The target is a DNA-binding transcriptional regulator of the AcrR family from Actinomycetes, possibly just one domain of it. Its site is largely helical, with nonpolar side chains interspersed among charged ones.

Target sequence: MSEAVTSRSAQRRTTQKRILDAARTLFAERGFDRTTIRAVAALASVDPRLVSHYYGSKGLLFTAAVRHHVGHDADGDPVAASEAMLTSLGMKISGLPETSIAMLRSMLTHPEAAELARREIDDQIRSLAATIRADDAAVRAALLLATTIGITVARELLKVSELRAASPSTIAAILEPAFHALTTGGDAEHQPDDGEGSVRPAPGSQSRRIRRPR

Starting binder, a 65-residue minibinder with two helices: MTWEEKFELYQEPYKEYLKYYDKKSKEIVKAKEEGKITDEEMFGGLWRLYNSLDYMASTIEKKLK

Backbone model:
Amino acid sequence: MSEAVTSRSAQRRTTQKRILDAARTLFAERGFDRTTIRAVAALASVDPRLVSHYYGSKGLLFTAAVRHHVGHDADGDPVAASEAMLTSLGMKISGLPETSIAMLRSMLTHPEAAELARREIDDQIRSLAATIRADDAAVRAALLLATTIGITVARELLKVSELRAASPSTIAAILEPAFHALTTGGDAEHQPDDGEGSVRPAPGSQSRRIRRPR
Amino acid sequence: MTWEEKFELYQEPYKEYLKYYDKKSKEIVKAKEEGKITDEEMFGGLWRLYNSLDYMASTIEKKLK
Repeated sequence: MSEAVTSRSAQRRTTQKRILDAARTLFAERGFDRTTIRAVAALASVDPRLVSHYYGSKGLLFTAAVRHHVGHDADGDPVAASEAMLTSLGMKISGLPETSIAMLRSMLTHPEAAELARREIDDQIRSLAATIRADDAAVRAALLLATTIGITVARELLKVSELRAASPSTIAAILEPAFHALTTGGDAEHQPDDGEGSVRPAPGSQSRRIRRPR
Repeated sequence: MTWEEKFELYQEPYKEYLKYYDKKSKEIVKAKEEGKITDEEMFGGLWRLYNSLDYMASTIEKKLK
């Protein structure tokens, strides 16, 4: 009584999980190009029409299967996560199809596209933050993602001259130490003590109150 | 491995993936133009396809190790 509706929702979630798990397996084994909806359906033991019903297309299934991927395969290793982000940045600035450039432009100019992009970026931030061991992990993850998006926009849409002149490998190499610093947290190995035993500032300059330095 | 060496190694897998990427992005736009999907579905599909490059990068990084 409490519900065939509840049971159908639970069955739908279980079926969607089987489809996503099968898709992840085949995409990892065969790559995107050699994976088909029919093969995913066969591995998931569902009708191919049901896969199309839940996800629409192989492209949409692929993106659903890899959602939250930043940090997903890092196994809690922030260095591996930062290196994967730099590799992805290199791909994104090595020549994108025009449809991708138009999509990036749309997220800046259309409220519905911006909102969808924001939701996806927020999810990616949460996934990446889980690999960062710091109190401010969420902000660090946000800075990492904002930097990759900003460089992509600046180079590919705005065509900033210095970014266009630099090779993707040069950009990644320069960024690597900054990405490593952001992903390893602010927990300096030497700060655990009272290291600031010299917190007795001279009493001479007390405009301290107020202004806020931030 | 330097970043230059790494990027040279992934150029061919990346070019193969971009063929499909470009085809699929055009299919998504065409489906919207034909009224088969909404603007939100189109933008979501394109955004997720763009972020699939992150997954592609991760699979390449795993193979290099």

Every structure and binding outcome here is computed rather than measured. Each step mutates the running best, initially the starting binder.

## Step 1: E4Y and L53K

Is E4Y with L53K predicted to gain affinity?

Result: No, predicted affinity falls sharply. Binder L53, on the second helix, rests against target K92, whereas lysine only grazes target A84, and the binder shifts. Y4 reaches target A173, but a charge at 53 may be too costly.

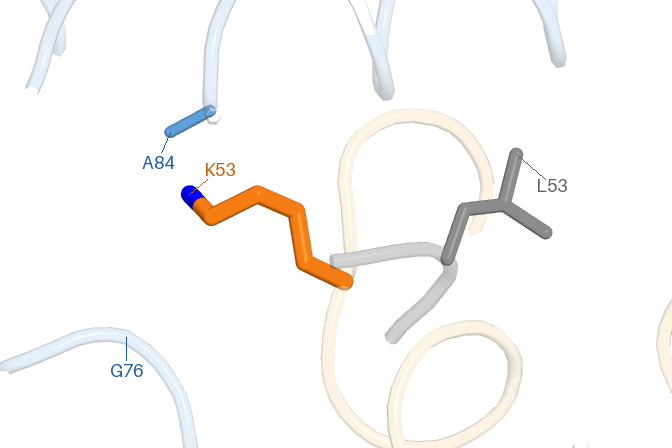
L53K near target G76 and A84, with the old binder overlaid on the new pose, the old side chain gray, the new orange and target residues blue. These views use one predicted model apiece and draw its polar contacts as dashes; the text goes by what most predictions agree on, which may be fewer bonds.

## Step 2: F7W and Y20E

Would the F7W/Y20E variant bind less well than the running best?

Result: Yes, less well, as modelled. On the first helix, the larger W7 adds target M91 and S94 but loses A172, and binder W3 loses target E176. E20 brings a negative charge beside target D33, which probably repels it.

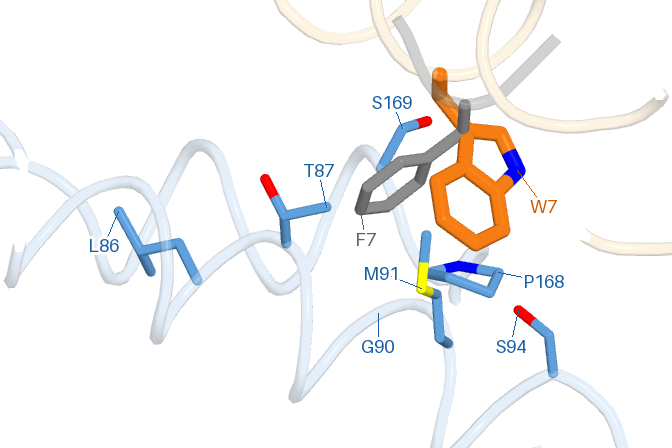
F7W among target G90, M91, S94, P168 and S169.

## Step 3: Y20A and I60T

Might Y20A with I60T make this a weaker binder?

Result: Yes, it is predicted to be weaker. Binder I60 lies against target M91, a contact the smaller, polar threonine drops. A20 has no lasting partner, and binder Y17, S52 and Y55 all leave target F62. Reduced nonpolar coverage is a plausible cause.

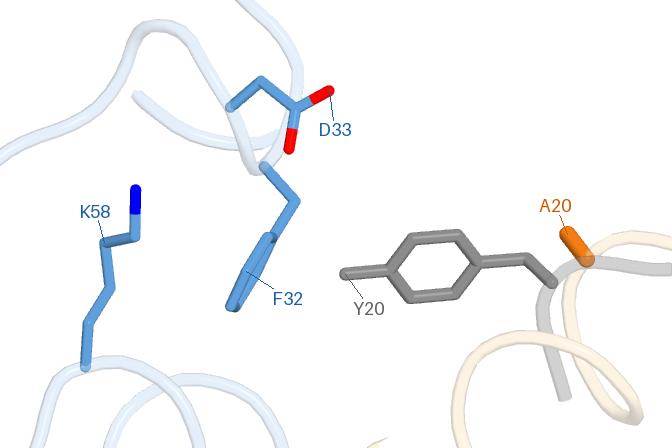
Y20A near target F32, D33 and K58.

## Step 4: D39V and L53N

Is D39V with L53N an affinity-raising pair?

Result: No, computed affinity drops. Neither side chain at binder position 39 holds the target. N53 only brushes target S88 and K92, and the binder moves, again losing contacts with target F62. Position 53 seems to prefer a nonpolar residue.

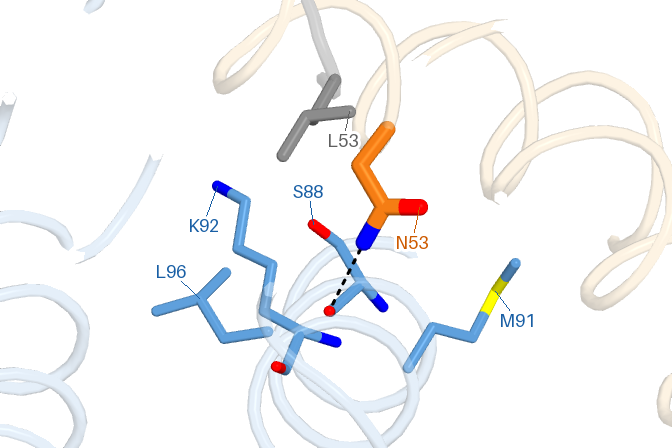
L53N beside target S88, M91, K92 and L96.

## Step 5: K24R and K65R

Would the K24R/K65R variant bind less well than the running best?

Result: No, it is predicted to bind better, and both mutations carry forward. The contacts do not explain why: R24 gives up lysine's contact with target F32, and terminal R65 trades a salt bridge to target E83 for glancing contact with D77 and A80.

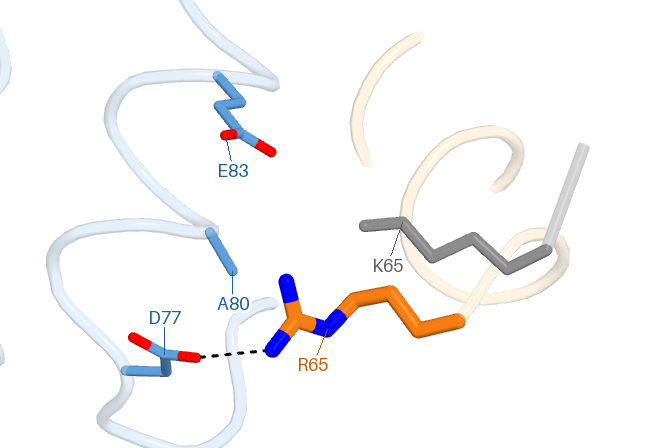
K65R near target D77, A80 and E83.

## Step 6: D22F and E40K

Could D22F with E40K weaken binding?

Result: Yes, predicted binding is much weaker. F22 keeps target P97 and adds L96, while K40 nearly loses target L116. Binder E40 pairs with target R119 in the starting model, so reversing its charge may be unfavorable.

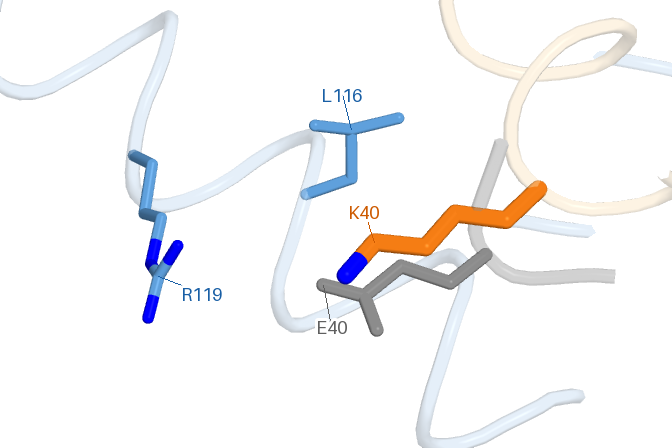
E40K near target L116 and R119.

## Step 7: E16M and Y20M

Does E16M with Y20M gain affinity?

Result: No, modelled affinity declines. Binder Y20 now lies along target G31, F32 and D33 and hydrogen-bonds to the R34 backbone. Methionine keeps only G31 and F32, and M16 finds no partner. Tyrosine's ring and hydroxyl may suit this loop better.

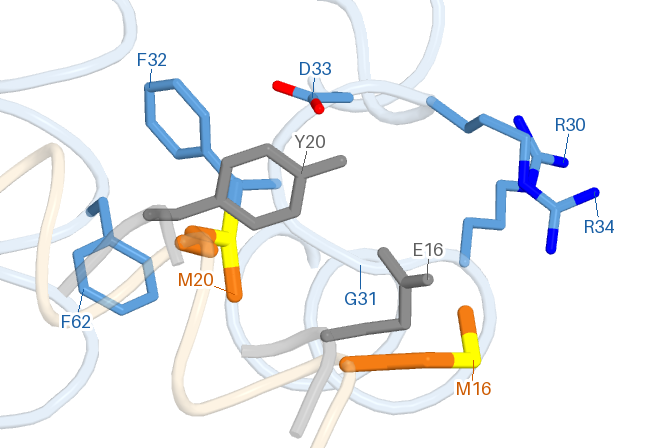
Y20M and E16M near the target stretch from R30 to R34, and F62.

## Step 8: E4Q and Y10N

Would the E4Q/Y10N variant bind less well than the running best?

Result: Yes, it is expected to bind less well. Q4 loosens contact with target S169, and the short N10 loses tyrosine's contact with target T87. The binder shifts, pulling its F7 off target P168 and A172. A ring at 10 may help seat this helix.

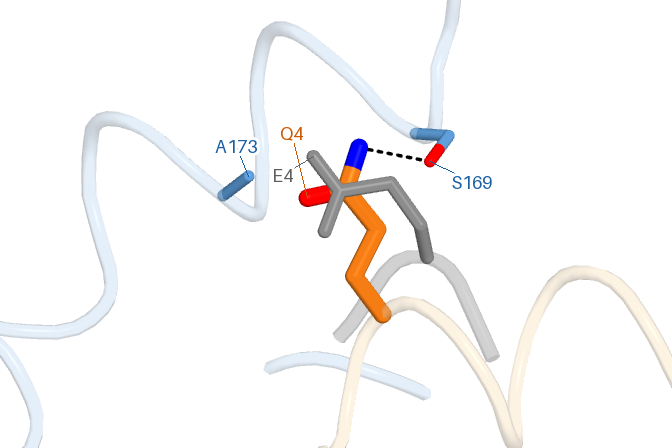
E4Q near target S169 and A173, with the old binder overlaid on the new pose.

## Step 9: K6N and S58L

Might K6N with S58L make a weaker binder?

Result: Yes, far weaker in the prediction. N6 loses lysine's light contact with target E83. L58 exchanges serine's hydrogen bond to the target V70 backbone for packing against A84. Binder W3 also loses target A173 and E176, possibly loosening that end of the interface.

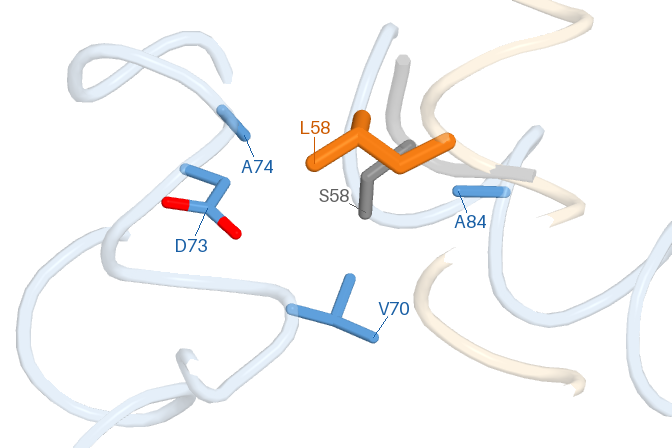
S58L among target V70, D73, A74 and A84.

## Step 10: S52M and T59H

Is S52M with T59H a gain in affinity?

Result: No, predicted affinity is about unchanged, so neither is kept. M52 extends from target V66 to F27, A28 and F62, and H59 hydrogen-bonds to target E29. Lost hydrogen bonds to target S100 and Q124 may offset these additions.

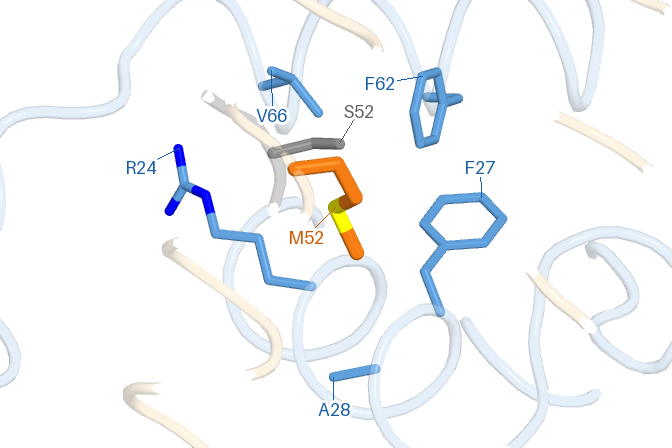
S52M among target F27, A28, F62 and V66.

## Step 11: D22E and S25T

Would the D22E/S25T variant bind less well than the running best?

Result: Yes, less well, by computation. E22 still touches target P97 and T25 still touches target T99, but serine's hydrogen bond to T99 disappears. Threonine's extra methyl may disturb that bond's geometry.

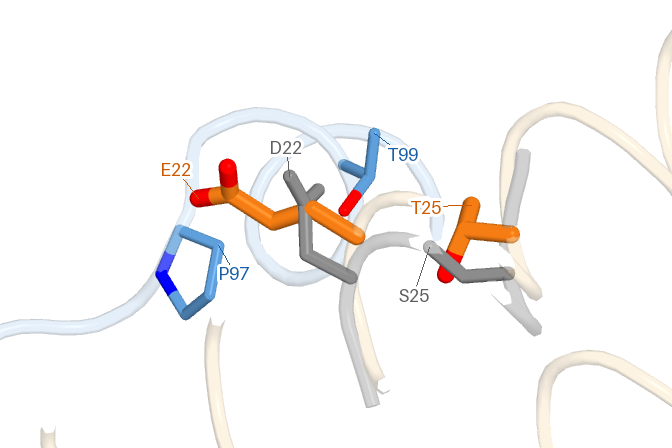
S25T and D22E beside target P97 and T99.

## Step 12: W3T and Y20W

Could W3T with Y20W weaken the binder?

Result: Yes, predicted binding weakens. Binder W3 spans target E83, L86, T87, S169, A172 and A173 and hydrogen-bonds to E176; little threonine reaches only the alanines. W20 touches target F32 and F62 but lacks tyrosine's backbone bond. Either loss could matter.

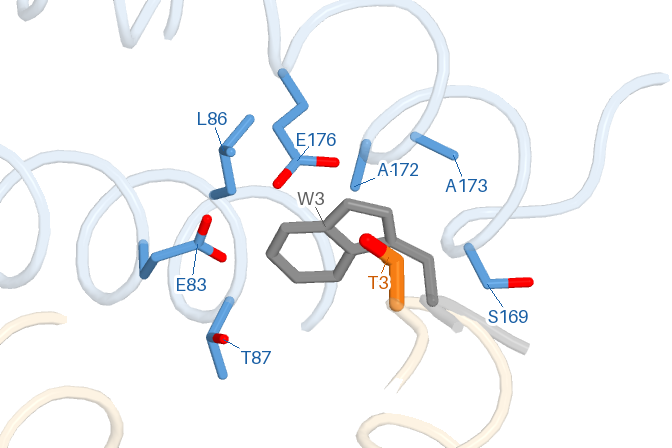
W3T among target E83, L86, T87, A172, A173 and E176.

## Step 13: L18K and E61V

Does L18K with E61V raise affinity?

Result: Yes, predicted affinity improves, and both join the running best. K18 replaces leucine's packing on target P97 with a hydrogen bond to the G95 backbone. V61 gives up a hydrogen bond to target T87 but keeps touching E83 and A84, probably relieving repulsion between binder E61 and target E83. Neither mutation is tested alone.

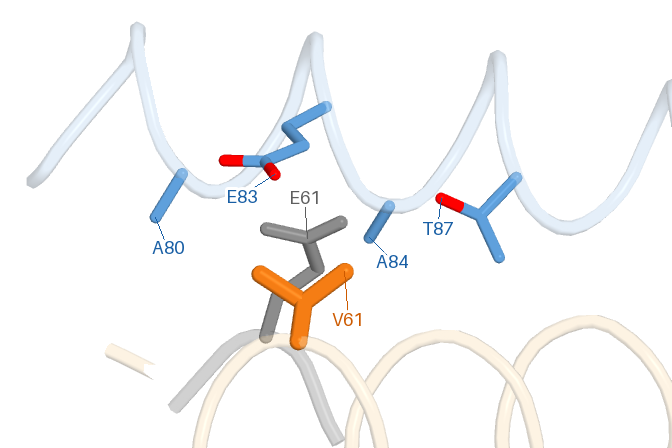
E61V beside target A80, E83, A84 and T87.

## Step 14: Y17L and V61R

Would the Y17L/V61R variant bind less well than the running best?

Result: Yes, far less well, as modelled. Binder Y17 lies against target F32 and F62, while leucine merely skims F62. R61 keeps valine's partners but forms no salt bridge, and binder K6 loses its own to target E83. Lost aromatic packing, arginine's bulk or both may be responsible.

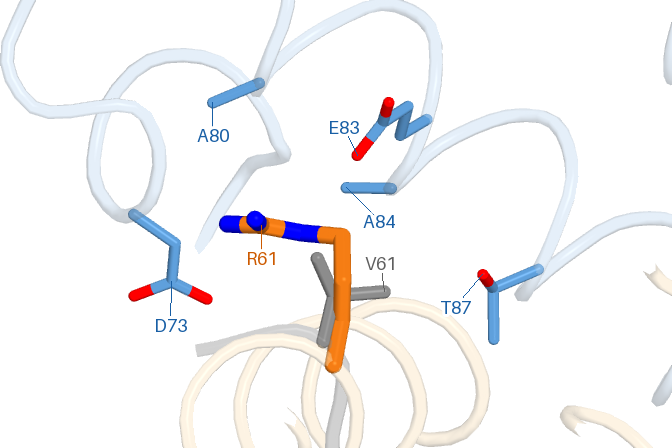
V61R near target D73, A80, E83, A84 and T87.

## Step 15: Y10W and Y17F

Might Y10W with Y17F weaken binding?

Result: No, the prediction is roughly equivalent, and the running best stands. W10 loses a hydrogen bond to target E83, keeps T87 and adds M91. F17 retains target F32 and F62, suggesting that the ring matters more than the hydroxyl.

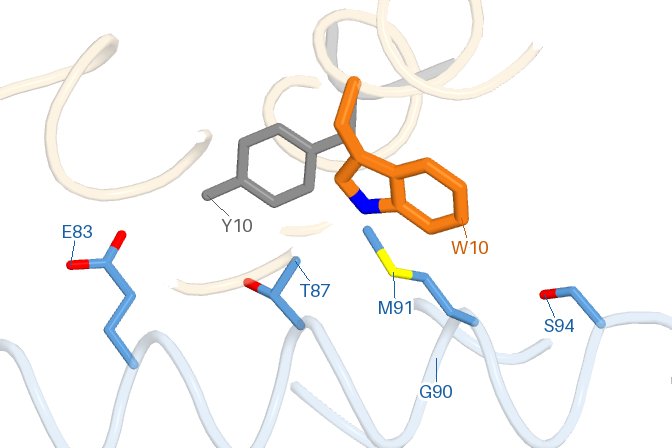
Y10W near target E83, T87 and M91.

## Step 16: W47L and L53I

Is W47L with L53I an affinity gain?

Result: No, computed affinity holds about level, and neither is adopted. L47 loses target M107 and I121 but keeps M103, A117 and E120 and adds L116. I53 preserves contact with target M91 and K92. Both spots appear to accept another hydrophobic shape.

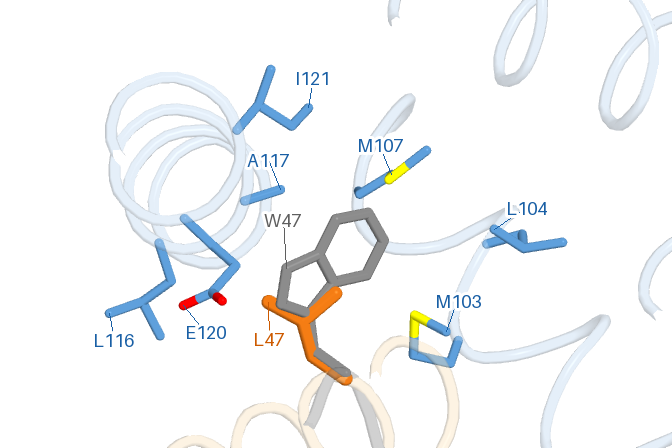
W47L among target M103, M107, L116, A117, E120 and I121.

## Step 17: Y17F and S58L

Would the Y17F/S58L variant bind less well than the running best?

Result: No, about as well, in the model, so nothing changes. F17 again preserves its packing, and L58 meets target D73, A74 and A84, where serine has only faint contacts. This hints that K6N drives the loss in step 9, although the background differs.

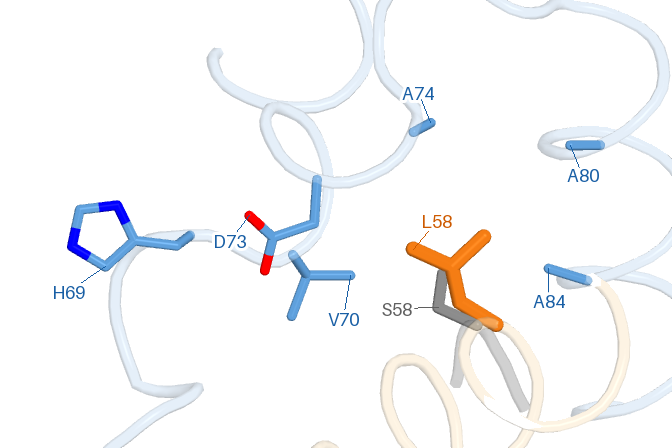
S58L near target H69, D73, A74 and A84.

## Step 18: E16N and S58I

Could E16N with S58I make a weaker binder?

Result: No, predicted binding is comparable, and neither is retained. N16 swaps contact with target F32 and a salt bridge to K58 for a hydrogen bond to D33. I58 settles against target A84. The trades may simply balance.

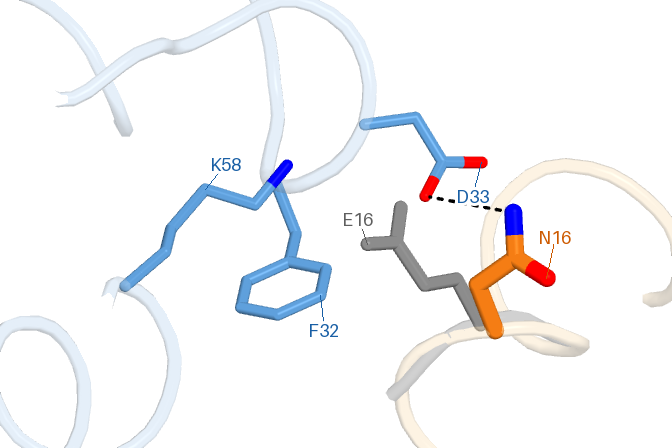
E16N near target F32, D33 and K58.

## What the predictions favor

The best design comes from step 13 and carries L18K, K24R, E61V and K65R. It is predicted to bind far better than the start, with a confidently modelled interface.

Final sequence: MTWEEKFELYQEPYKEYKKYYDKRSKEIVKAKEEGKITDEEMFGGLWRLYNSLDYMASTIVKKLR

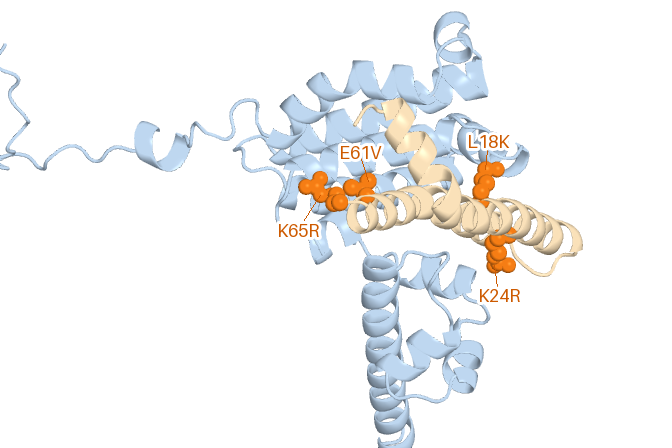
The final complex, target pale blue and binder pale orange, with side chains that differ from the start as orange spheres.

Because mutations come in pairs, individual preferences remain inferences. On the first helix, the predictions favor tryptophan at binder position 3 and rings at 7, 10 and 17, covering target L86, P168, T87, F32 and F62. They also favor keeping Y20, S25 for its bond to target T99, and lysines at 6 and 18, facing target E83 and the G95 backbone.

On the second helix, they favor hydrophobic side chains at 47, against target M103, and at 53, against M91 and K92, plus a small neutral residue at 61. Binder F43, Y50, D54 and Y55 also make extensive contacts but go untested. Positions 52, 58 and 59 can accept larger residues without predicted gain.

The predictions argue against polar residues at 53 or 60, shrinking the rings at 3, 10 or 17, a positive charge at 40, and acidic side chains at 20 or 61, beside target D33 and E83.